# Mutating a minibinder against a bacterial polyketide cyclase

The target is a bacterial polyketide cyclase, with this sequence: MHFNLTIPIRRTPEEVFAFLRDKHAFPRQRGSPVLELEKITPGAVGIGTRFREVVRMLPLVRGEIFSRVTRFEPYRCLQEEFWGAGMSGWLTYTFNPHEGGTLLVQDQIIEVDGLLKLLMPLMRAVLVRRLRGRLIEIHNLLEDGWPVTV

The starting minibinder: MEEEEEAEEQLAEFKEALKGASEEEIVILFLSLVFEALENDDEPLIERMMNYLQIIIEVIGGMNPKLAGIVERIYRKLIRRLEEQEEEEEQ

Predicted starting complex, target first:
Amino acid sequence: MHFNLTIPIRRTPEEVFAFLRDKHAFPRQRGSPVLELEKITPGAVGIGTRFREVVRMLPLVRGEIFSRVTRFEPYRCLQEEFWGAGMSGWLTYTFNPHEGGTLLVQDQIIEVDGLLKLLMPLMRAVLVRRLRGRLIEIHNLLEDGWPVTV
Amino acid sequence: MEEEEEAEEQLAEFKEALKGASEEEIVILFLSLVFEALENDDEPLIERMMNYLQIIIEVIGGMNPKLAGIVERIYRKLIRRLEEQEEEEEQ
Repeated sequence: MHFNLTIPIRRTPEEVFAFLRDKHAFPRQRGSPVLELEKITPGAVGIGTRFREVVRMLPLVRGEIFSRVTRFEPYRCLQEEFWGAGMSGWLTYTFNPHEGGTLLVQDQIIEVDGLLKLLMPLMRAVLVRRLRGRLIEIHNLLEDGWPVTV
Repeated sequence: MEEEEEAEEQLAEFKEALKGASEEEIVILFLSLVFEALENDDEPLIERMMNYLQIIIEVIGGMNPKLAGIVERIYRKLIRRLEEQEEEEEQ
């Protein structure tokens, strides 16, 4: 499955990048499908940095997903591969200057196995809604002035 | 239409694949979809979920009729909850 989602944010590309670079410090909203998010690799975020997260894939189905940063171009691009819990793929964020702010582009490829693959037509629609909701959450936190370290 | 024909093919494939799943896996899928429908405000998507739920009840009915009765009662509670949500939005 391939997803391409965009959202304009009235913060600079540097600020939006810093927010997503430091996602492990991001406060999770009530009802978020991400139940745990941890940076495994010590030190500054860069190529090779690994994260572990526990995701509610369906309300009664949880999975452990690992990710690794594969592209790290400050203020321009952040890409991760991910795997685990019968899922794998790539997530690419692109930070385009737009009218004094940022047009955040999320390109995501998700591949699923097992029973989740059989639900794929339904899961595509559910995932689009969840991914868009996550972008709106990011937008709201950033536009409400969430502090970032550029 | 193509969209309706494709949706019917997807449901038929789903039904066939459920025959390879355990009762426990099928019940977990059922309950997960019930909760997902309650969390969703996209009516066309909720209706698709309800179609998948009906297939699950049918399959469980062939495996364990007593359990099918239980999940059917949960499905009826879901319908009532969704109808209540619609009434609240209209008022």

All structures and binding effects described here are predicted by computation, and none has been measured.

## Trial 1: E39R

E39, on helix 2 of the binder, forms a salt bridge with target R56. Replacing it with arginine is predicted to weaken binding relative to the starting design, which remains the baseline. The variant cannot be placed on the target with confidence, so its contacts are unknown. The likely cause is the charge reversal, which turns an attraction to R56 into a repulsion.

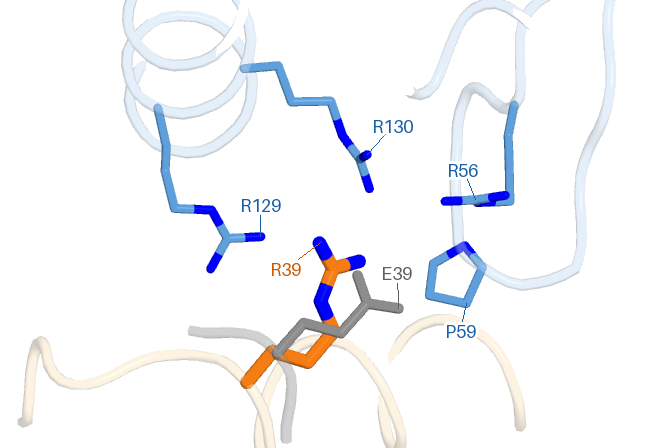
E39R near target R56, P59, R129 and R130, with the old side chain in gray, the new one in orange and target residues in blue. In every panel, a dashed line is a polar contact in that particular model; the text goes by what most predictions agree on, which may be fewer bonds.

## Trial 2: L29A

This mutation shortens a helix 2 leucine that rests against target L119. It is predicted to weaken binding, and L29 stays. No reliable model of the complex emerges. Alanine keeps only a methyl group, which probably cannot cover the nonpolar surface that leucine reaches.

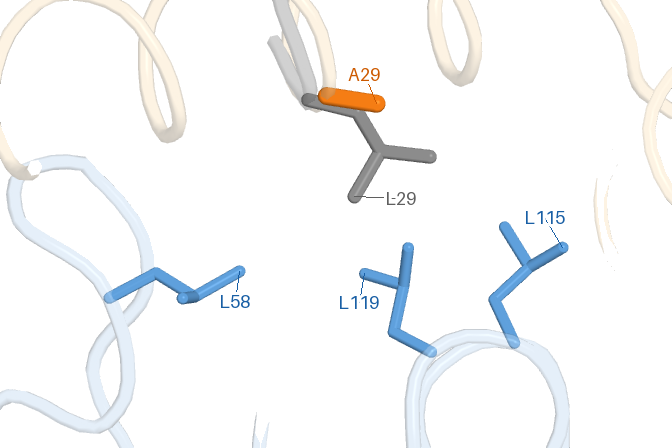
L29A, superimposed on the baseline complex, with target L58, L115 and L119.

## Trial 3: L33S and E36L

Both mutations lie on helix 2. Binder L33 grazes target L122, while E36 lies against target P59 and V126 and forms a salt bridge with R130. Together the changes are predicted to weaken binding, and neither is kept. The variant's position on the target is uncertain. Serine puts a polar group beside a leucine, and L36 cannot pair with an arginine, but this trial cannot separate the two possible costs.

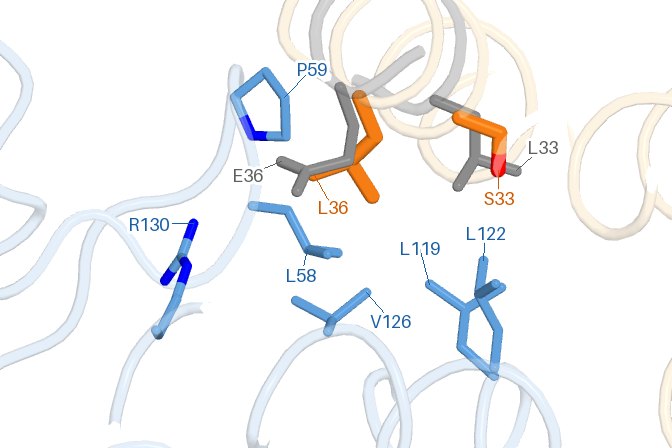
L33S and E36L with target L58, P59, L119, L122, V126 and R130.

## Trial 4: I28L and E36D

Binder I28, also on helix 2, has only marginal contact with target L60 and V61. It becomes leucine, while E36, the partner of target P59, V126 and R130, becomes aspartate. The pair is predicted to weaken binding and is dropped. There is no dependable bound structure to inspect. Aspartate keeps the charge but is a methylene shorter, so reach may matter, although I28L could also be responsible.

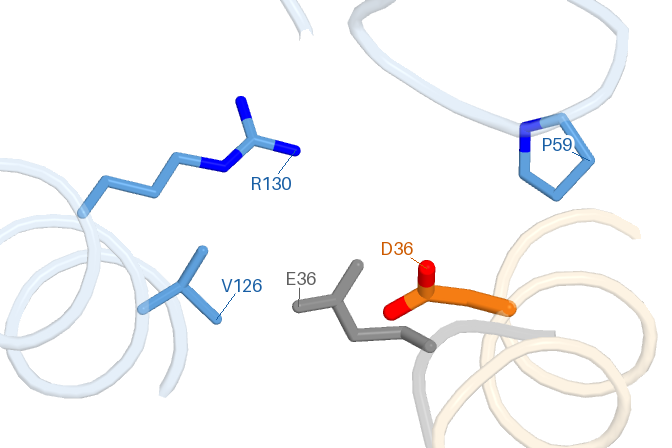
E36D with target P59, V126 and R130.

## Trial 5: E23P

E23 sits at the start of binder helix 2 and has no consistent contact with the target. Proline here is predicted to strengthen binding, and E23P enters the baseline.

P23 has no consistent target contact either, but the interface shifts elsewhere. Binder N40 gains a hydrogen bond to target R129, and binder S32 settles against target L60 as binder L31 leaves it. Binder L45 trades target A125 for L122. Proline is often well tolerated in a helix's first turn, where its restricted backbone may steady the fold. Any such benefit would be indirect.

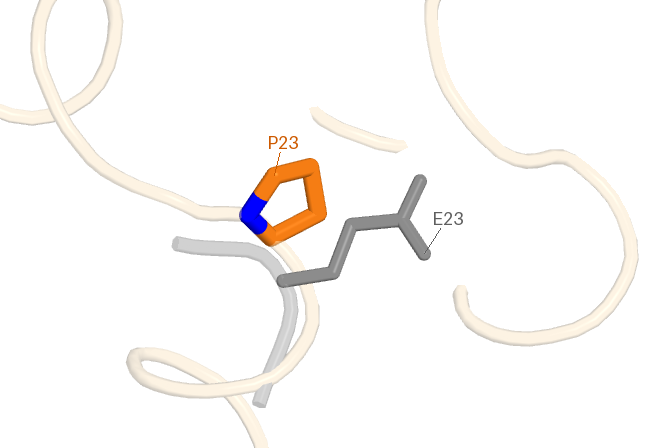
E23P, with the earlier binder superimposed on the variant and no target residue near enough to draw.

## Trial 6: D42N

D42, in the loop between binder helices 2 and 3, forms a salt bridge with target R129. The change to asparagine is predicted to weaken binding, so D42 is retained. The modelled complex is too uncertain to give contacts. Because asparagine is similar in size and can still form hydrogen bonds, the missing negative charge is the likeliest explanation.

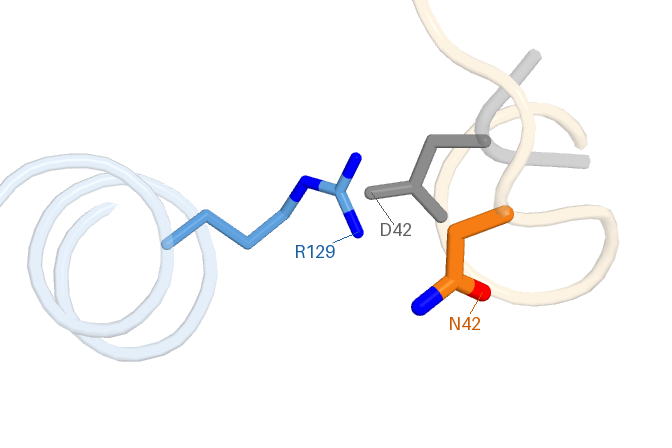
D42N beside target R129.

## Trial 7: L45I

On binder helix 3, L45 presses against target L122. Exchanging it for its isomer, isoleucine, is predicted to weaken binding greatly, and the baseline stands. No trustworthy placement is found. Both residues are hydrophobic, which points to shape: isoleucine branches next to the backbone, fills space differently and is somewhat less suited to a helix.

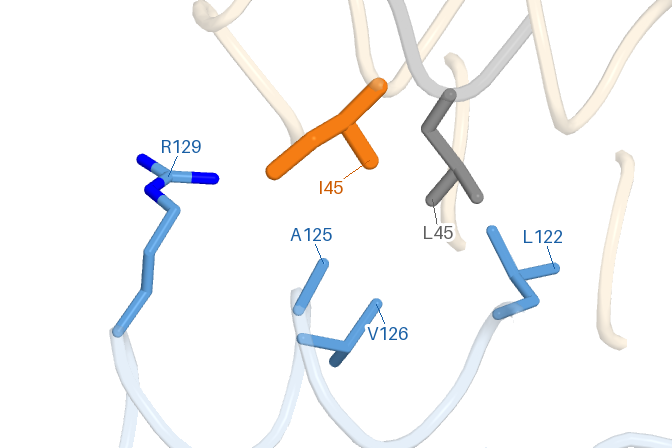
L45I with target L122, A125, V126 and R129.

## Trial 8: L33F

In the baseline, L33 on helix 2 lies against target L122. Phenylalanine in its place is predicted to weaken binding sharply, and this variant is set aside. Its bound arrangement is unresolved. One possibility is that the larger, rigid ring does not fit among the side chains that surround it in this design.

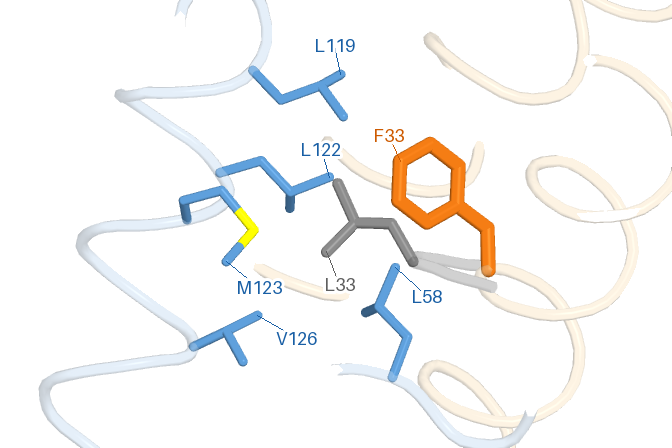
L33F with target L58, L119, L122, M123 and V126.

## Trial 9: F14G

F14 extends from binder helix 1 to target L118. Removing its side chain is predicted to weaken binding by a large margin, so F14 stays. The variant has no reliable position on the target. Glycine gives up a broad nonpolar surface and also makes a helix more flexible, so both the interface and the binder's fold may suffer.

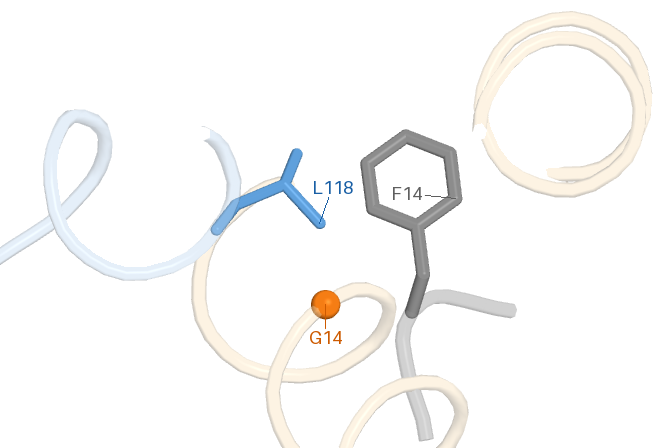
F14G beside target L118.

## Trial 10: L33F and M49L

Binder L33 on helix 2 and M49 on helix 3 both contact target L122. Changing them to phenylalanine and leucine is predicted to strengthen binding, and both mutations join E23P in the baseline.

F33 reaches target L58, L122, M123 and V126, linking a strand to the helical surface, while L49 stays against L122. Binder E13, F14 and R48 gain contacts with target L118, L115 and P121, respectively. Binder E25 and L29 lose target L115, and binder Y52 loses target P121.

This variant differs from that of trial 8 only by M49L, so the effect of F33 depends on position 49. Perhaps the shorter leucine leaves room for the ring. M49L is not tested alone, so its value without F33 is unknown.

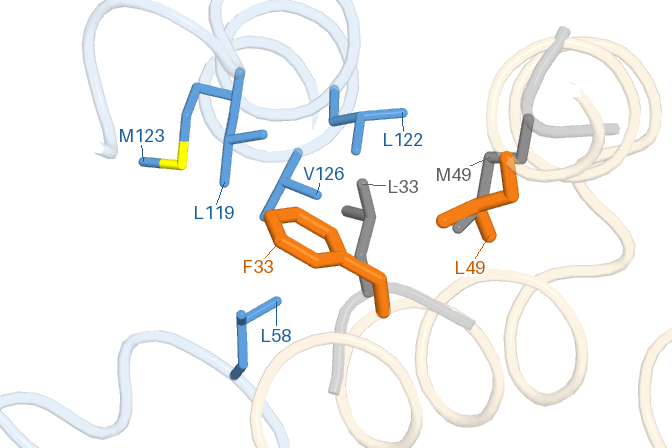
L33F and M49L with target L58, L119, L122, M123 and V126.

## Trial 11: D42K

The binder's loop residue D42 still pairs with target R129. A lysine here is predicted to weaken binding severely and is not adopted. The complex cannot be modelled with confidence, but lysine would presumably repel the arginine. Taken with D42N, this suggests that the position needs a negative charge.

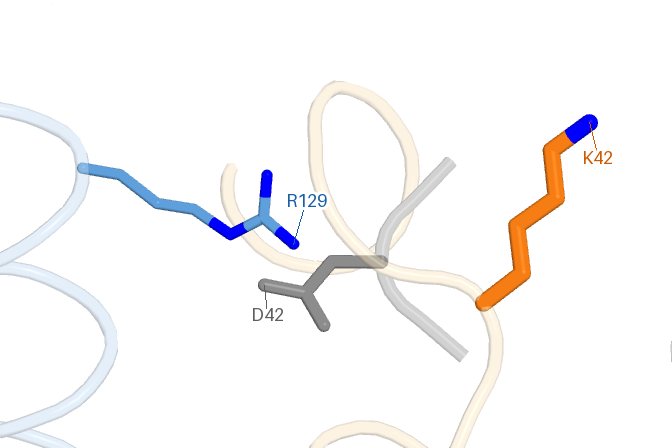
D42K beside target R129.

## Trial 12: E36R

E36 on helix 2 now forms salt bridges with target R129 and R130 and touches L58, P59 and V126. Substituting arginine is predicted to weaken binding greatly, leaving the baseline unchanged. No convincing bound arrangement appears. The mutation probably both removes the salt bridges and forces a positive charge into an already positive patch.

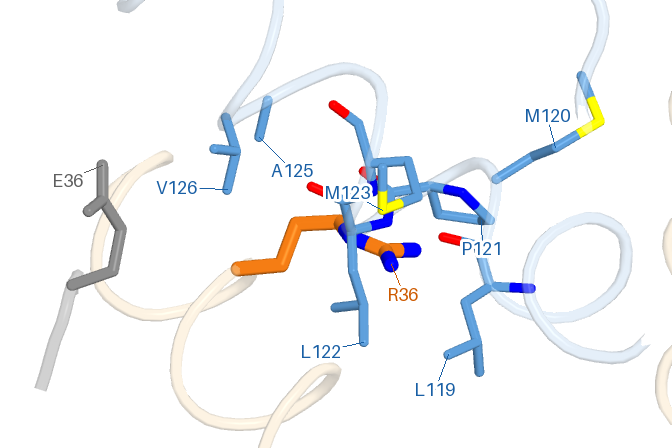
E36R, superimposed on the baseline complex, with target residues including L119, P121, L122 and V126.

## Trial 13: E36L

The same glutamate, paired with target R129 and R130 and lying against L58, P59 and V126, now becomes leucine. This is predicted to weaken binding substantially, and E36 is kept.

Of those partners, L36 retains only P59. Elsewhere, binder F30 loses target L119 and L122, and binder S32 loses its packing against target L60, although binder Q10, L31 and F33 gain contacts. Leucine adds no repelling charge, so losing the glutamate's interactions appears costly in itself.

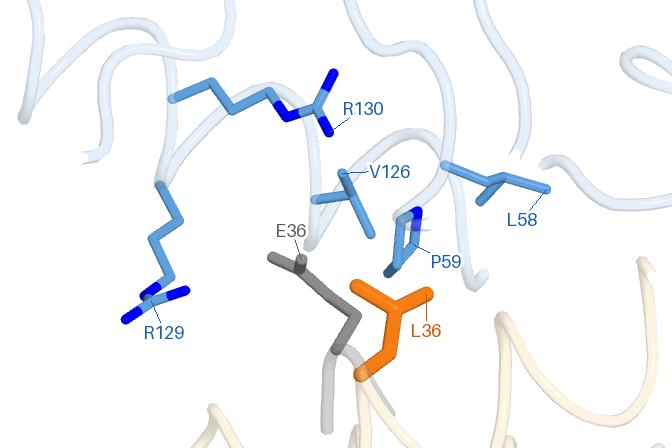
E36L with target L58, P59, V126, R129 and R130.

## Trial 14: L45I

L45 on helix 3, still against target L122, is changed to isoleucine in a baseline that now carries F33 and L49. The mutation is again predicted to weaken binding greatly and is discarded.

This time the contacts can be read: I45 touches target A125 and V126 but no longer L122. Binder Y52 also loses its hydrogen bond to the backbone of target L118, and contacts from helix 1 are rearranged. The altered branching plausibly changes how the binder sits on the target.

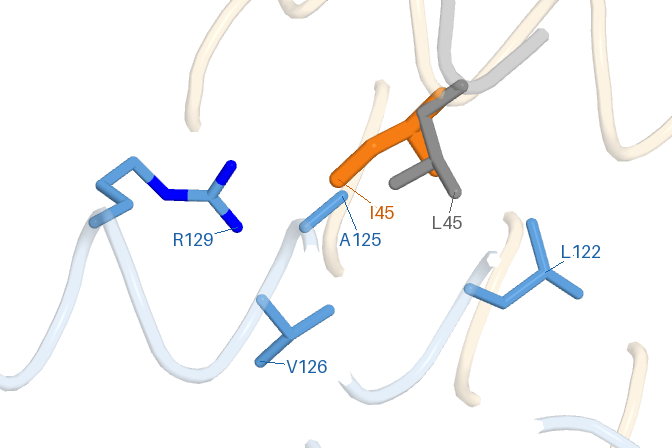
L45I among target L122, A125, V126 and R129.

## Trial 15: F33E

From helix 2, F33 contacts target L58, L122, M123 and V126. Glutamate at this position is predicted to weaken binding drastically, so the ring stays. The variant's contacts cannot be assigned reliably. Burying a carboxylate among these nonpolar residues would strip away its water without offering a compensating charge, which likely explains the result.

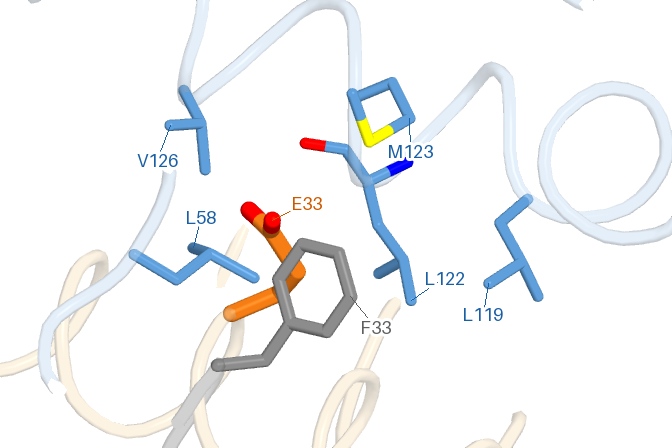
F33E, superimposed on the baseline complex, with target L58, L119, L122, M123 and V126.

## Trial 16: S32N

S32 on helix 2 touches target L58 and L60 and forms a hydrogen bond to the L60 backbone. Asparagine is predicted to strengthen binding, and S32N is carried forward.

N32 preserves the hydrogen bond and lies against L58 and P59. Binder L45 adds target A125 and V126, and binder Y52 regains target P121. Binder F14, F33 and F35 lose target L115, M123 and P59, respectively. The longer polar side chain may hold the target's loop while letting helix 3 settle more fully against the helical surface.

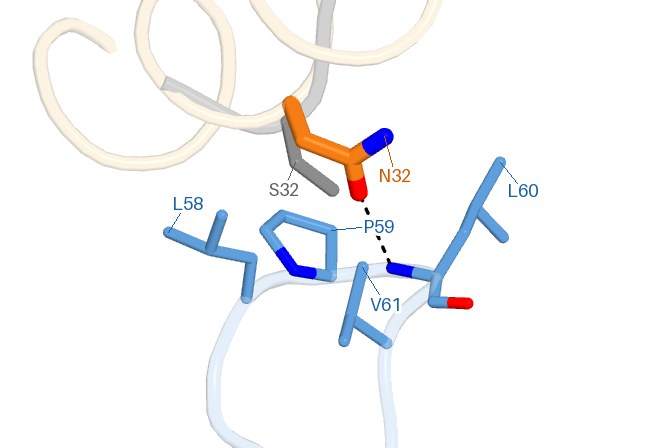
S32N with target L58, P59, L60 and V61.

## Trial 17: I28F and E87A

Neither I28 on helix 2 nor E87 on helix 4 keeps a steady hold on the target in this baseline. Mutating them to phenylalanine and alanine is predicted to weaken binding greatly, and both changes are dropped.

F28 reaches target L60 and V61, while A87 makes no lasting contact. Binder A17, L29 and F33 gain contacts, but binder E13, E36 and R48 lose target L118, L58 and P121, respectively. These exchanges do not clearly explain so large an effect, and neither mutation can be singled out.

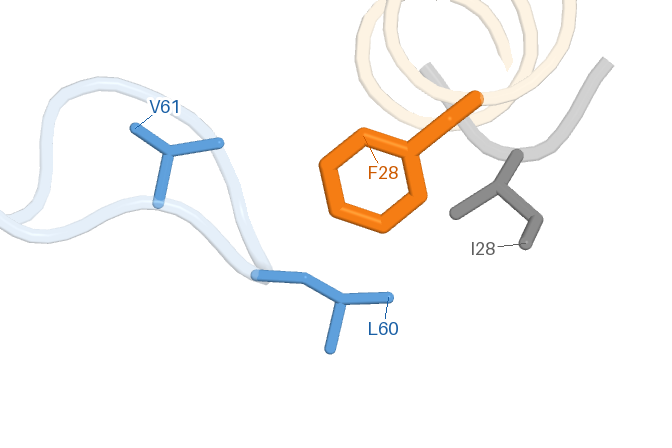
I28F with target L60 and V61.

## Trial 18: Q10Y

Q10 on binder helix 1 only brushes target K117, L118, M120 and P121. Tyrosine is predicted to leave binding about the same, so the baseline keeps Q10. Y10 makes fuller contact with those same residues, while binder F33 gains target M123 and binder R48 gains target A125. The contacts do not show why this brings no clear benefit, but evidently added contact alone need not improve predicted binding.

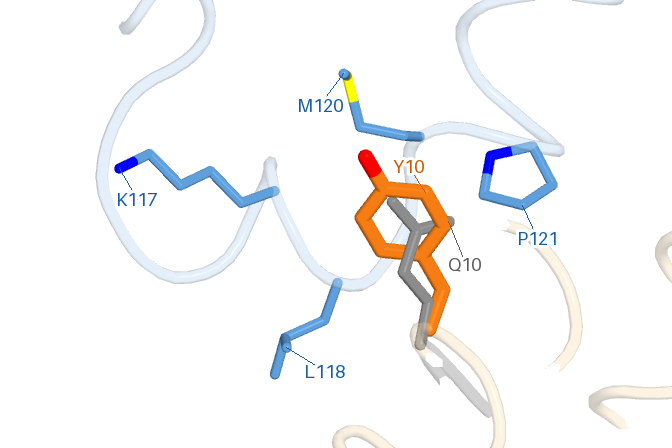
Q10Y with target K117, L118, M120 and P121.

## The final design

The best design carries E23P, S32N, L33F and M49L. Together these mutations are predicted to strengthen binding greatly over the starting design, and the interface is modelled with confidence.

Its sequence: MEEEEEAEEQLAEFKEALKGASPEEIVILFLNFVFEALENDDEPLIERLMNYLQIIIEVIGGMNPKLAGIVERIYRKLIRRLEEQEEEEEQ

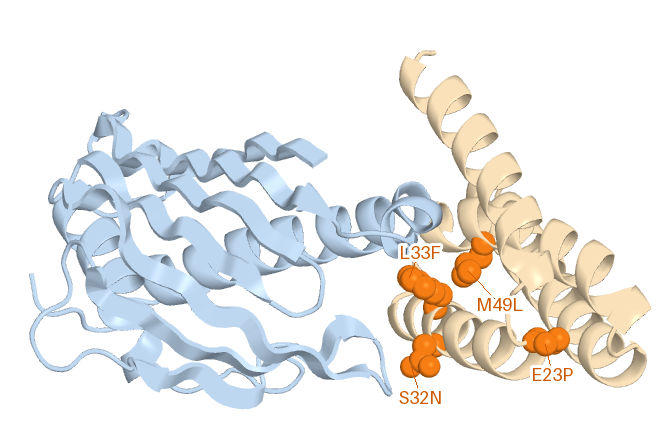
The final complex, with the target in pale blue, the binder in pale orange and side chains that differ from the start as orange spheres.

## What this target wants from a binder

The predictions favor well-fitted hydrophobic side chains over the target's helical surface of L118, L119, P121, L122, A125 and V126. Binder F30, F33, L45, L49 and Y52 gather around target L122, with E13, F14 and R48 extending the contact and Y52 hydrogen bonding to the target's L118 backbone. Position 45 prefers leucine to isoleucine, and phenylalanine at 33 is favored with leucine at 49 but not with methionine.

Facing the target's arginines, the predictions favor acidic residues. In the final model, binder E36 pairs with target R56, R129 and R130, and binder D42 pairs with R129, which also forms a hydrogen bond with binder N40. At the target's P59 and L60 loop, asparagine at binder position 32 combines packing with a backbone hydrogen bond. Proline at 23 appears to help from outside the interface.

The changes to avoid, according to these predictions, are removing or reversing the negative charge at binder positions 36 and 42, reversing it at 39, placing an acid at 33, and cutting back the hydrophobic side chains at 14 and 29. Extra aromatic bulk is no sure gain: it makes little difference at 10 and is disfavored at 28, at least alongside E87A.